An arginine on the last helix of the target stands out at this binding site, flanked by an aspartate on the same helix and by glycine-containing loops. The target is the bacterial UPF0235 protein A2Z48_08370, and the binder is a 114-residue nanobody. All structures, and all verdicts on whether a change helps or harms binding, come from computation rather than measurement.

Target sequence: MLHVEMGTVTVRVVPRAGRTVVEAGPNGIQVRVRAAPEGGRATEEARRAIASTLGVAPSAVRLVRGATARIKVFAIDGLTADDLRVRLGGT

Starting nanobody: QVQLVESGGGLVQAGGSLRLSCAASGSDFSDKGMGWYRQAPGKQRELVAAITSQGTANYADSVKGRFTLSRDNAKNTVYLQMNSLKPEDTAVYYCNVGGYTGYWGQGTQVTVSS

The two are predicted to dock like this:
């Protein structure tokens, strides 16, 4: 079994949005979610939105920093940093 | 049991085109992103194109403008249209779901001669 590389992505989570979307913008990657910020719901919705956008299982996306912050770091099992650049739209 | 089957590879002259297909079976992947990787001799496998479940495609800089990725969810199939092929595009091309820890096809050889 080959060693699995793991990349990270830093995102800004925007709760209480009208839709759920992962987007590249002038200030980096932003994840809009419908959920309110309380109870970890916005974080969970963001995690699932990131997984869907990247084309990986939800279990492959784990929060590693920023549990109570708008700026969060997620680790992505099975994708390299280069893979993340391609899948997220090319920086 | 999940299977990904690539087809459409072959020998083509520089400047030519090929269309690769990846047919998935054993599960419905319509709600999942899929990607194409390639591996040239002596090089690491690299992601060249990926498409989300909603149809948004992104590309590595080396293929942007020349390759087009699309999906047909009714057929559980993704397609990679490769135009303006260069010898540097010579590689085995792999269909993938779920990244390195997910599912892989067996690969299809693309050889671009000058």
């Amino acid at each position: 079994m080959l060693h699995v590389e793991m990349g990270t992505v830093t995102v800004r989570v925007v709760p209480r949005a009208g839709r759920t979307v992962v987007e590249a913008g002038p200030n980096g990657i932003q994840v809009r979610v419908r959920a309110a910020p309380e109870g970890g719901r916005a974080t969970e919705e963001a995690r699932r939105a990131i997984a869907s956008t990247l084309g990986v299982a939800p279990s492959a996306v784990r929060l590693v920093r920023g549990a109570t912050a708008r700026i969060k770091v997620f680790a992505i099992d099975g994708l390299t940093a280069d893979d993340l650049r391609v899948r997220l739209g090319g920086t | 049991q999940v299977q990904l089957v690539e087809s459409g590879g072959g020998l083509v002259q520089a400047g030519g085109s090929l269309r690769l297909s990846c047919a998935a079976s054993g599960s419905d992947f319509s709600d999942k992103g899929m990607g194409w990787y390639r591996q040239a001799p002596g090089k690491q496998r690299e992601l060249v194109a990926a498409i989300t479940s909603q149809g948004t495609a992104n590309y590595a800089d080396s293929v942007k403008g020349r390759f087009t990725l699309s999906r047909d969810n009714a057929k559980n199939t993704v397609y990679l249209q490769m135009n303006s092929l260069k010898p540097e595009d010579t590689a085995v091309y792999y269909c993938n779901v779920g990244g390195y820890t997910g599912y892989w096809g067996q690969g299809t050889q693309v050889t671009v001669s000058s």

Numbering runs sequentially along each chain, not by an antibody scheme. Initially, the binder's Tyr37, Leu47, Ala50 and Asn58 meet the helix carrying target Asp83 and Arg87, while CDR3 forms backbone hydrogen bonds with target Gly55 and Gly78. Each candidate alters the template, meaning the best design up to that point, and is compared with it.

## Candidate 1

Gly33→Ser + Gly98→Ser is predicted to bind far more weakly than the template. Both binder glycines adjoin target Gly55: Gly33 in CDR1 grazes it, and Gly98 in CDR3 hydrogen-bonds to its backbone. The variant yields no reliable complex, and neither change can be singled out.

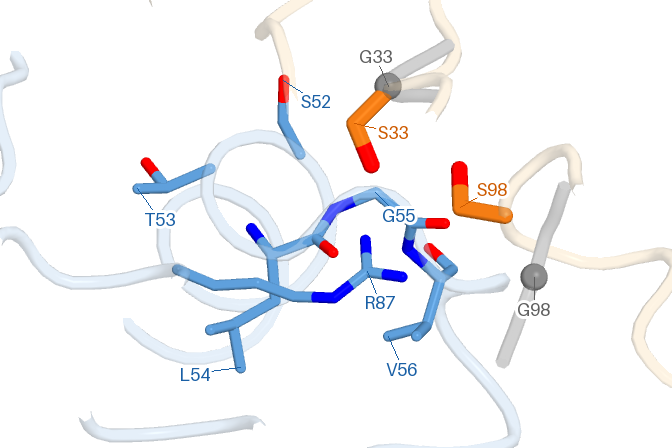
Gly33→Ser + Gly98→Ser overlaid on the template pose near target Gly55 and Arg87, with old side chains gray, new ones orange and target residues blue. The close-ups each come from a single predicted structure, whose polar contacts are dashed; only those that persist from model to model count as bonds in the text.

## Candidate 2

With Ala50→Asp, predicted affinity falls sharply. This CDR2 alanine rests against target Arg87. An aspartate might seem a natural partner, but no dependable pose emerges, perhaps because the carboxylate would be buried without the geometry for a salt bridge.

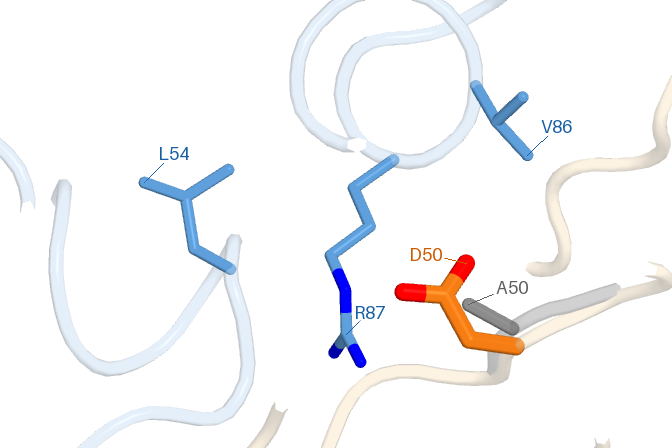
Ala50→Asp overlaid on the template pose beside target Leu54, Val86 and Arg87.

## Candidate 3

The Gly33→Lys + Gly99→Ser variant loses much of its predicted affinity. Binder Gly33 lies by target Gly55, and Gly99 in CDR3 brushes target Val56, Gly78, Leu79 and Arg87. The long lysine may crowd the interface, but the variant cannot be placed reliably and either change could be responsible.

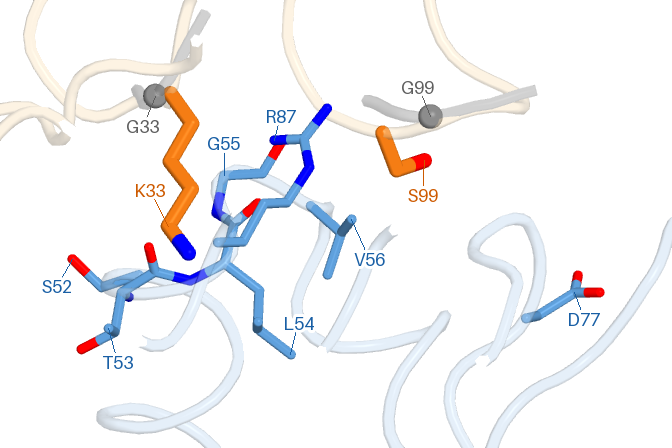
Gly33→Lys + Gly99→Ser overlaid on the template pose near target Gly55, Val56 and Arg87.

## Candidate 4

For Gly98→Ala, the prediction is far worse than for the template. One added methyl group, where the binder's backbone bonds to target Gly55, leaves the binding mode unresolved. The position probably needs glycine's small size or its unusual backbone angles.

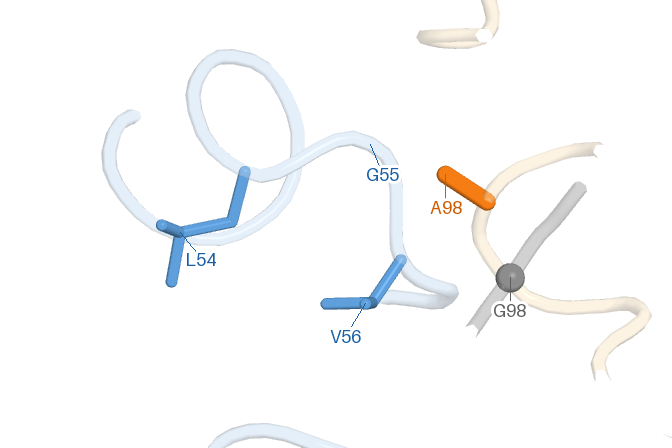
Gly98→Ala overlaid on the template pose beside target Leu54, Gly55 and Val56.

## Candidate 5

Against the template, Asn96→Ser is much weaker in the model and has no settled pose. Asn96, at the base of CDR3, makes only slight contact with target Arg87, which hardly explains so large a loss. Serine may be too short to reach the arginine or to support the loop.

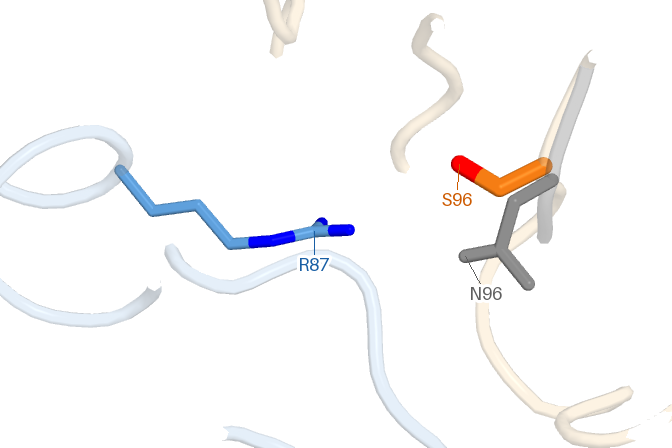
Asn96→Ser overlaid on the template pose next to target Arg87.

## Candidate 6

With Asn58→Met + Gly98→Tyr, computed affinity drops steeply and no trustworthy complex forms. Asn58 in CDR2 hydrogen-bonds to the backbone of target Arg87 and lies against Gly89, and methionine lacks the amide for that bond. Tyrosine adds a ring where even alanine is disfavored, so the methionine's own effect is unknown.

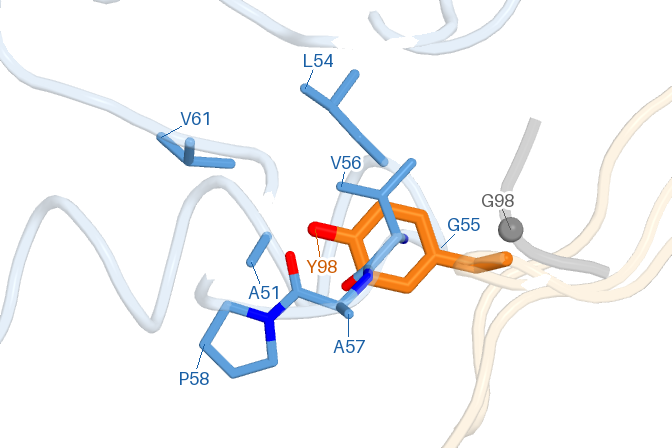
Gly98→Tyr overlaid on the template pose near target Leu54, Gly55 and Val56.

## Candidate 7

The Gln54→Ile variant loses predicted affinity. Neither residue at this CDR2 position keeps a steady contact with the target, and elsewhere binder Tyr100 gains one with target Val4. The contacts do not explain the loss.

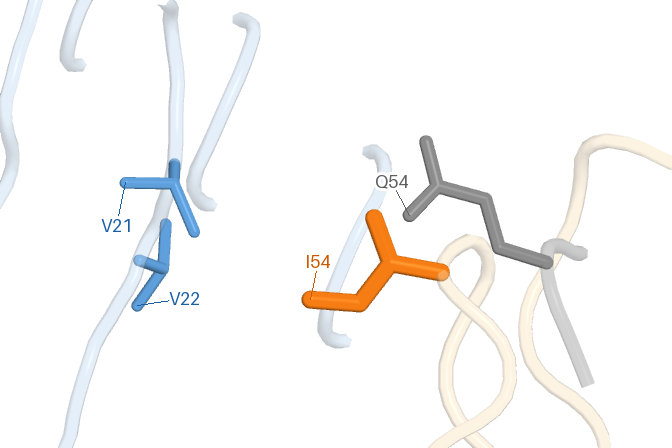
Gln54→Ile with target Val21 and Val22.

## Candidate 8

Tyr100→Phe comes out far worse in the prediction, with no convincing pose. Tyr100 in CDR3 lies against target Gly78 and shares a backbone hydrogen bond with it. Only the hydroxyl is removed, which suggests that a polar tip matters here, although the model shows no bond from it.

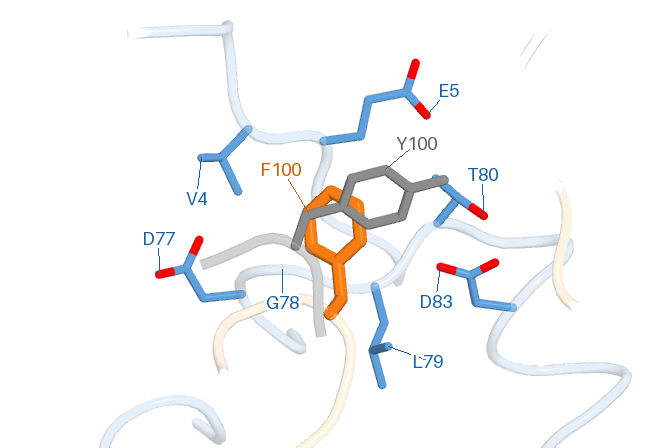
Tyr100→Phe overlaid on the template pose near target Glu5, Gly78 and Asp83.

## Candidate 9

Gly98→Tyr alone is predicted to be far weaker than the template. The complex is again unresolved, consistent with a side chain disturbing the close backbone approach to target Gly55. This change could by itself account for candidate 6.

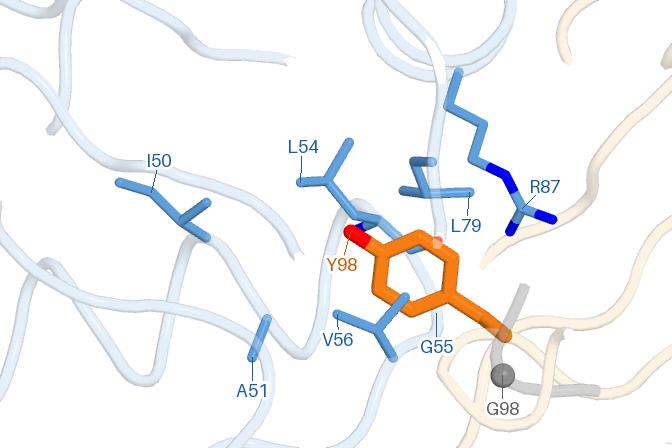
Gly98→Tyr overlaid on the template pose near target Leu54, Gly55 and Leu79.

## Candidate 10

With Gly99→Ala, expected affinity falls a long way. The glycine's light contacts with target Val56, Gly78, Leu79 and Arg87 give way to an uncertain pose. A methyl group may restrict the loop while offering no compensating interaction.

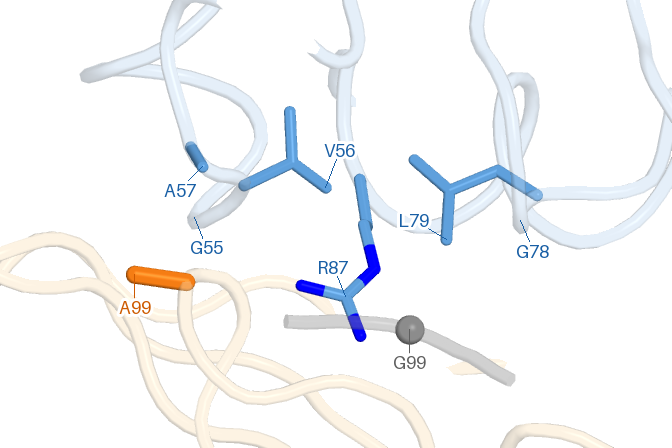
Gly99→Ala overlaid on the template pose among target Val56, Gly78, Leu79 and Arg87.

## Candidate 11

The Gly33→Ala variant gains predicted affinity. Where glycine grazes only target Gly55, alanine also reaches Leu54 and Arg87, although binder Thr52 loses its contact with target Thr53. The methyl group plausibly fills a small gap or steadies CDR1. This design becomes the template.

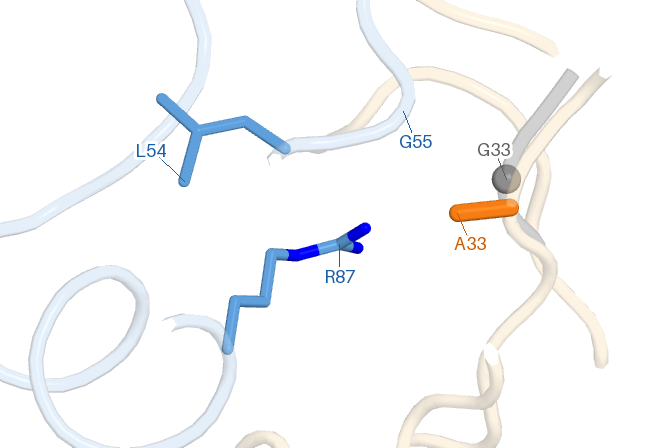
Gly33→Ala beside target Leu54, Gly55 and Arg87.

## Candidate 12

For Tyr100→Arg, the prediction is better than for the Ala33 template. Arginine keeps the packing and backbone bond with target Gly78, trades a contact with target Val4 for one with Thr80, and adds salt bridges to target Glu5 and Asp83. A long, positive side chain appears to suit this acidic patch, and the change is carried forward.

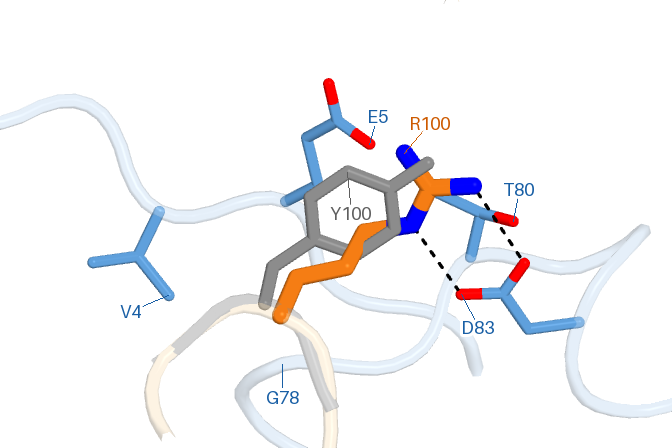
Tyr100→Arg with target Val4, Glu5, Gly78, Thr80 and Asp83.

## Candidate 13

Against the new template, Arg100→Gly is far weaker in the model. The backbone bond to target Gly78 survives, but both salt bridges and the packing against Gly78 and Thr80 disappear, and binder Ala50 loses contact with target Arg87. The side chain therefore seems to supply much of this position's value.

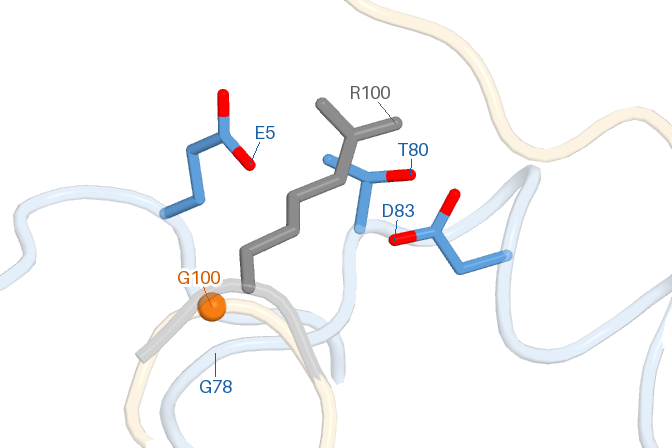
Arg100→Gly near target Glu5, Gly78, Thr80 and Asp83.

## Candidate 14

With Gln54→Glu, predicted affinity stays about where it was. Neither side chain engages the target steadily, so the added charge has no evident partner. The template keeps glutamine.

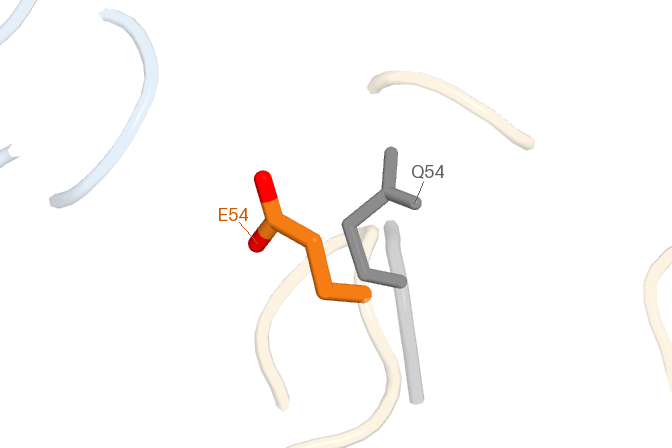
Gln54→Glu, with no target residue close enough to be drawn.

## Candidate 15

The Gly99→Trp variant suffers a large loss of computed affinity and has no dependable pose. In the template, this glycine is lightly surrounded by target Gly55, Val56, Gly78, Leu79 and Arg87. An indole ring is probably too bulky for that space.

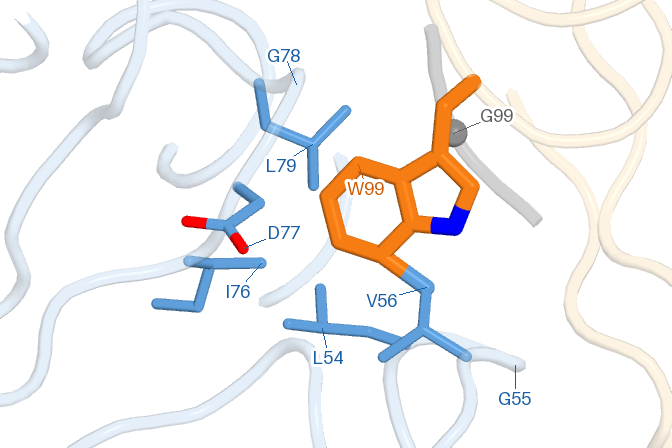
Gly99→Trp near target Gly55, Val56, Gly78 and Leu79.

## Candidate 16

Asn96→Ser + Gly99→His is predicted to be far worse, with an unresolved complex. Binder Asn96 hydrogen-bonds to target Arg87 in the current template, and histidine brings a ring into the space by target Val56 and Leu79. Since Asn96→Ser is already damaging alone in candidate 5, the histidine cannot be judged separately.

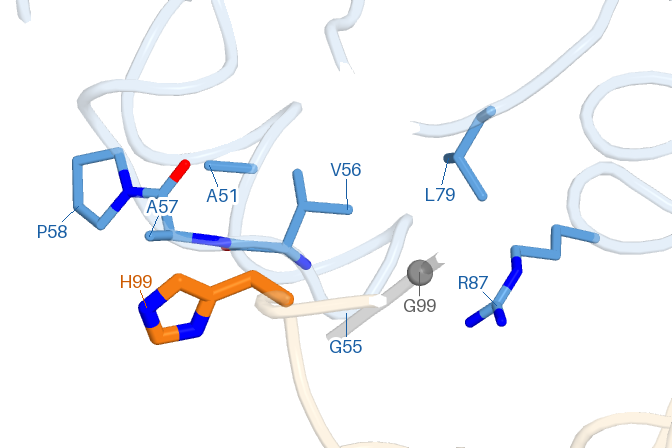
Gly99→His overlaid on the template pose near target Val56, Leu79 and Arg87.

## Candidate 17

Arg100→Leu is expected to bind far more weakly than the template and cannot be placed reliably. Leucine offers no charge to target Glu5 and Asp83. Together with the phenylalanine and glycine results, this points to a need for both reach and a polar end.

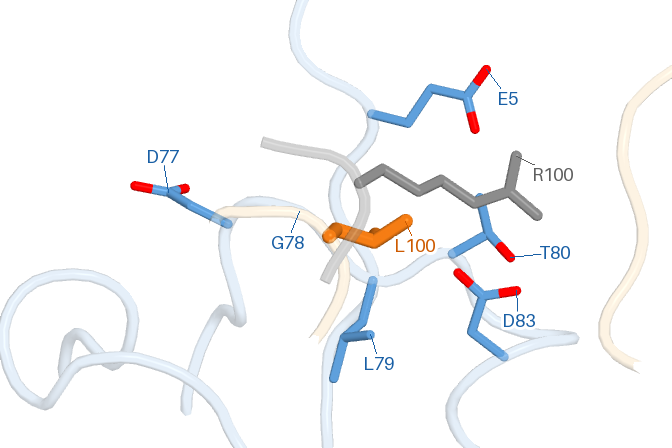
Arg100→Leu overlaid on the template pose near target Glu5, Thr80 and Asp83.

## Candidate 18

With Tyr59→Trp + Gly99→Asn, predicted affinity rises. Position 59 in CDR2 only skims target Val86, before and after. Asn99 replaces glycine's glancing contacts with a hydrogen bond to the backbone of target Asp77 and packing against Gly78 and Leu79.

Elsewhere, binder Ala33 now bonds to the backbone of target Gly55 and rests against it, while binder Asn58 gains the packing with target Arg87 that Ala50 loses. Asparagine may suit a place where alanine and tryptophan do not because it is compact, tolerates glycine-like backbone angles and adds a bond. Neither change is tested alone, however, so the gain belongs to the pair, and both are kept.

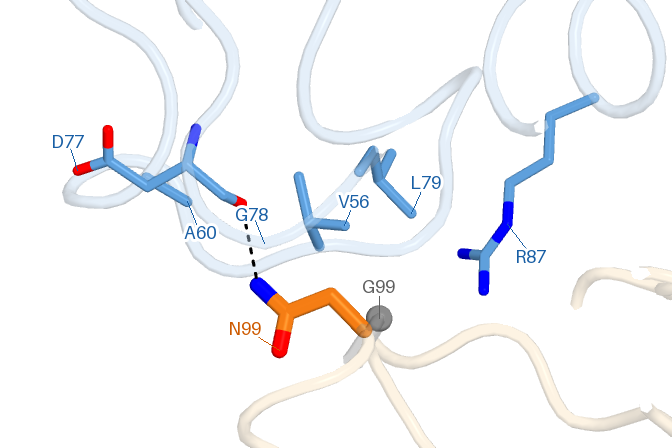
Gly99→Asn with target Asp77, Gly78 and Leu79.

## The resulting design

The best design overall carries Gly33→Ala + Tyr59→Trp + Gly99→Asn + Tyr100→Arg. It is predicted to bind far better than the starting nanobody, with a confidently modelled interface.

Final nanobody: QVQLVESGGGLVQAGGSLRLSCAASGSDFSDKAMGWYRQAPGKQRELVAAITSQGTANWADSVKGRFTLSRDNAKNTVYLQMNSLKPEDTAVYYCNVGNRTGYWGQGTQVTVSS

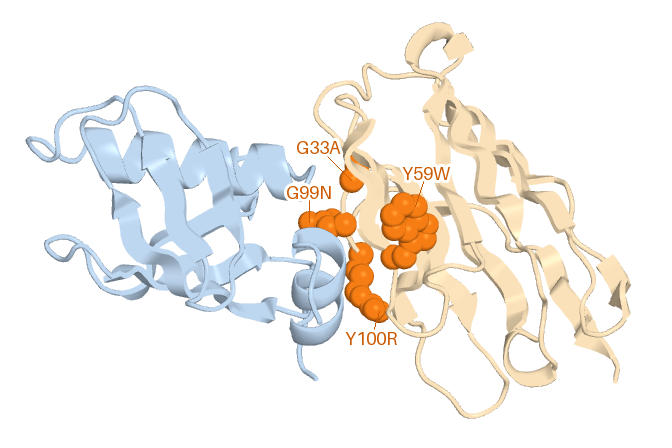
The whole final complex, with the target pale blue, the binder pale orange and side chains that differ from the start as orange spheres.

## What the target asks of a binder

The predictions favor a binder that surrounds target Arg87 and Asp83. In the final model, the Asn96 side chain and Gly98 backbone of the binder hydrogen-bond to Arg87, and binder Asn58 bonds to the target backbone at Arg87 and Gly89. Framework Tyr37 bonds to target Asp83 and Leu47 covers the same helix, although neither is varied here.

The target's loops favor backbone bonds and closely fitted side chains. Binder position 33 does best with alanine against target Gly55, and position 98 with glycine. Position 99 accepts asparagine, tested alongside Trp59, which reaches the backbone of target Asp77. Position 100 favors arginine, which lies along target Gly78 and Thr80 and retains its salt bridge to Asp83, though not to Glu5, in the final model.

On the binder, the predictions argue against any side chain at 98, alanine or tryptophan at 99, and nonpolar residues or glycine at 100. They also disfavor serine at 96, isoleucine at 54, and aspartate at 50, despite the target arginine beside it.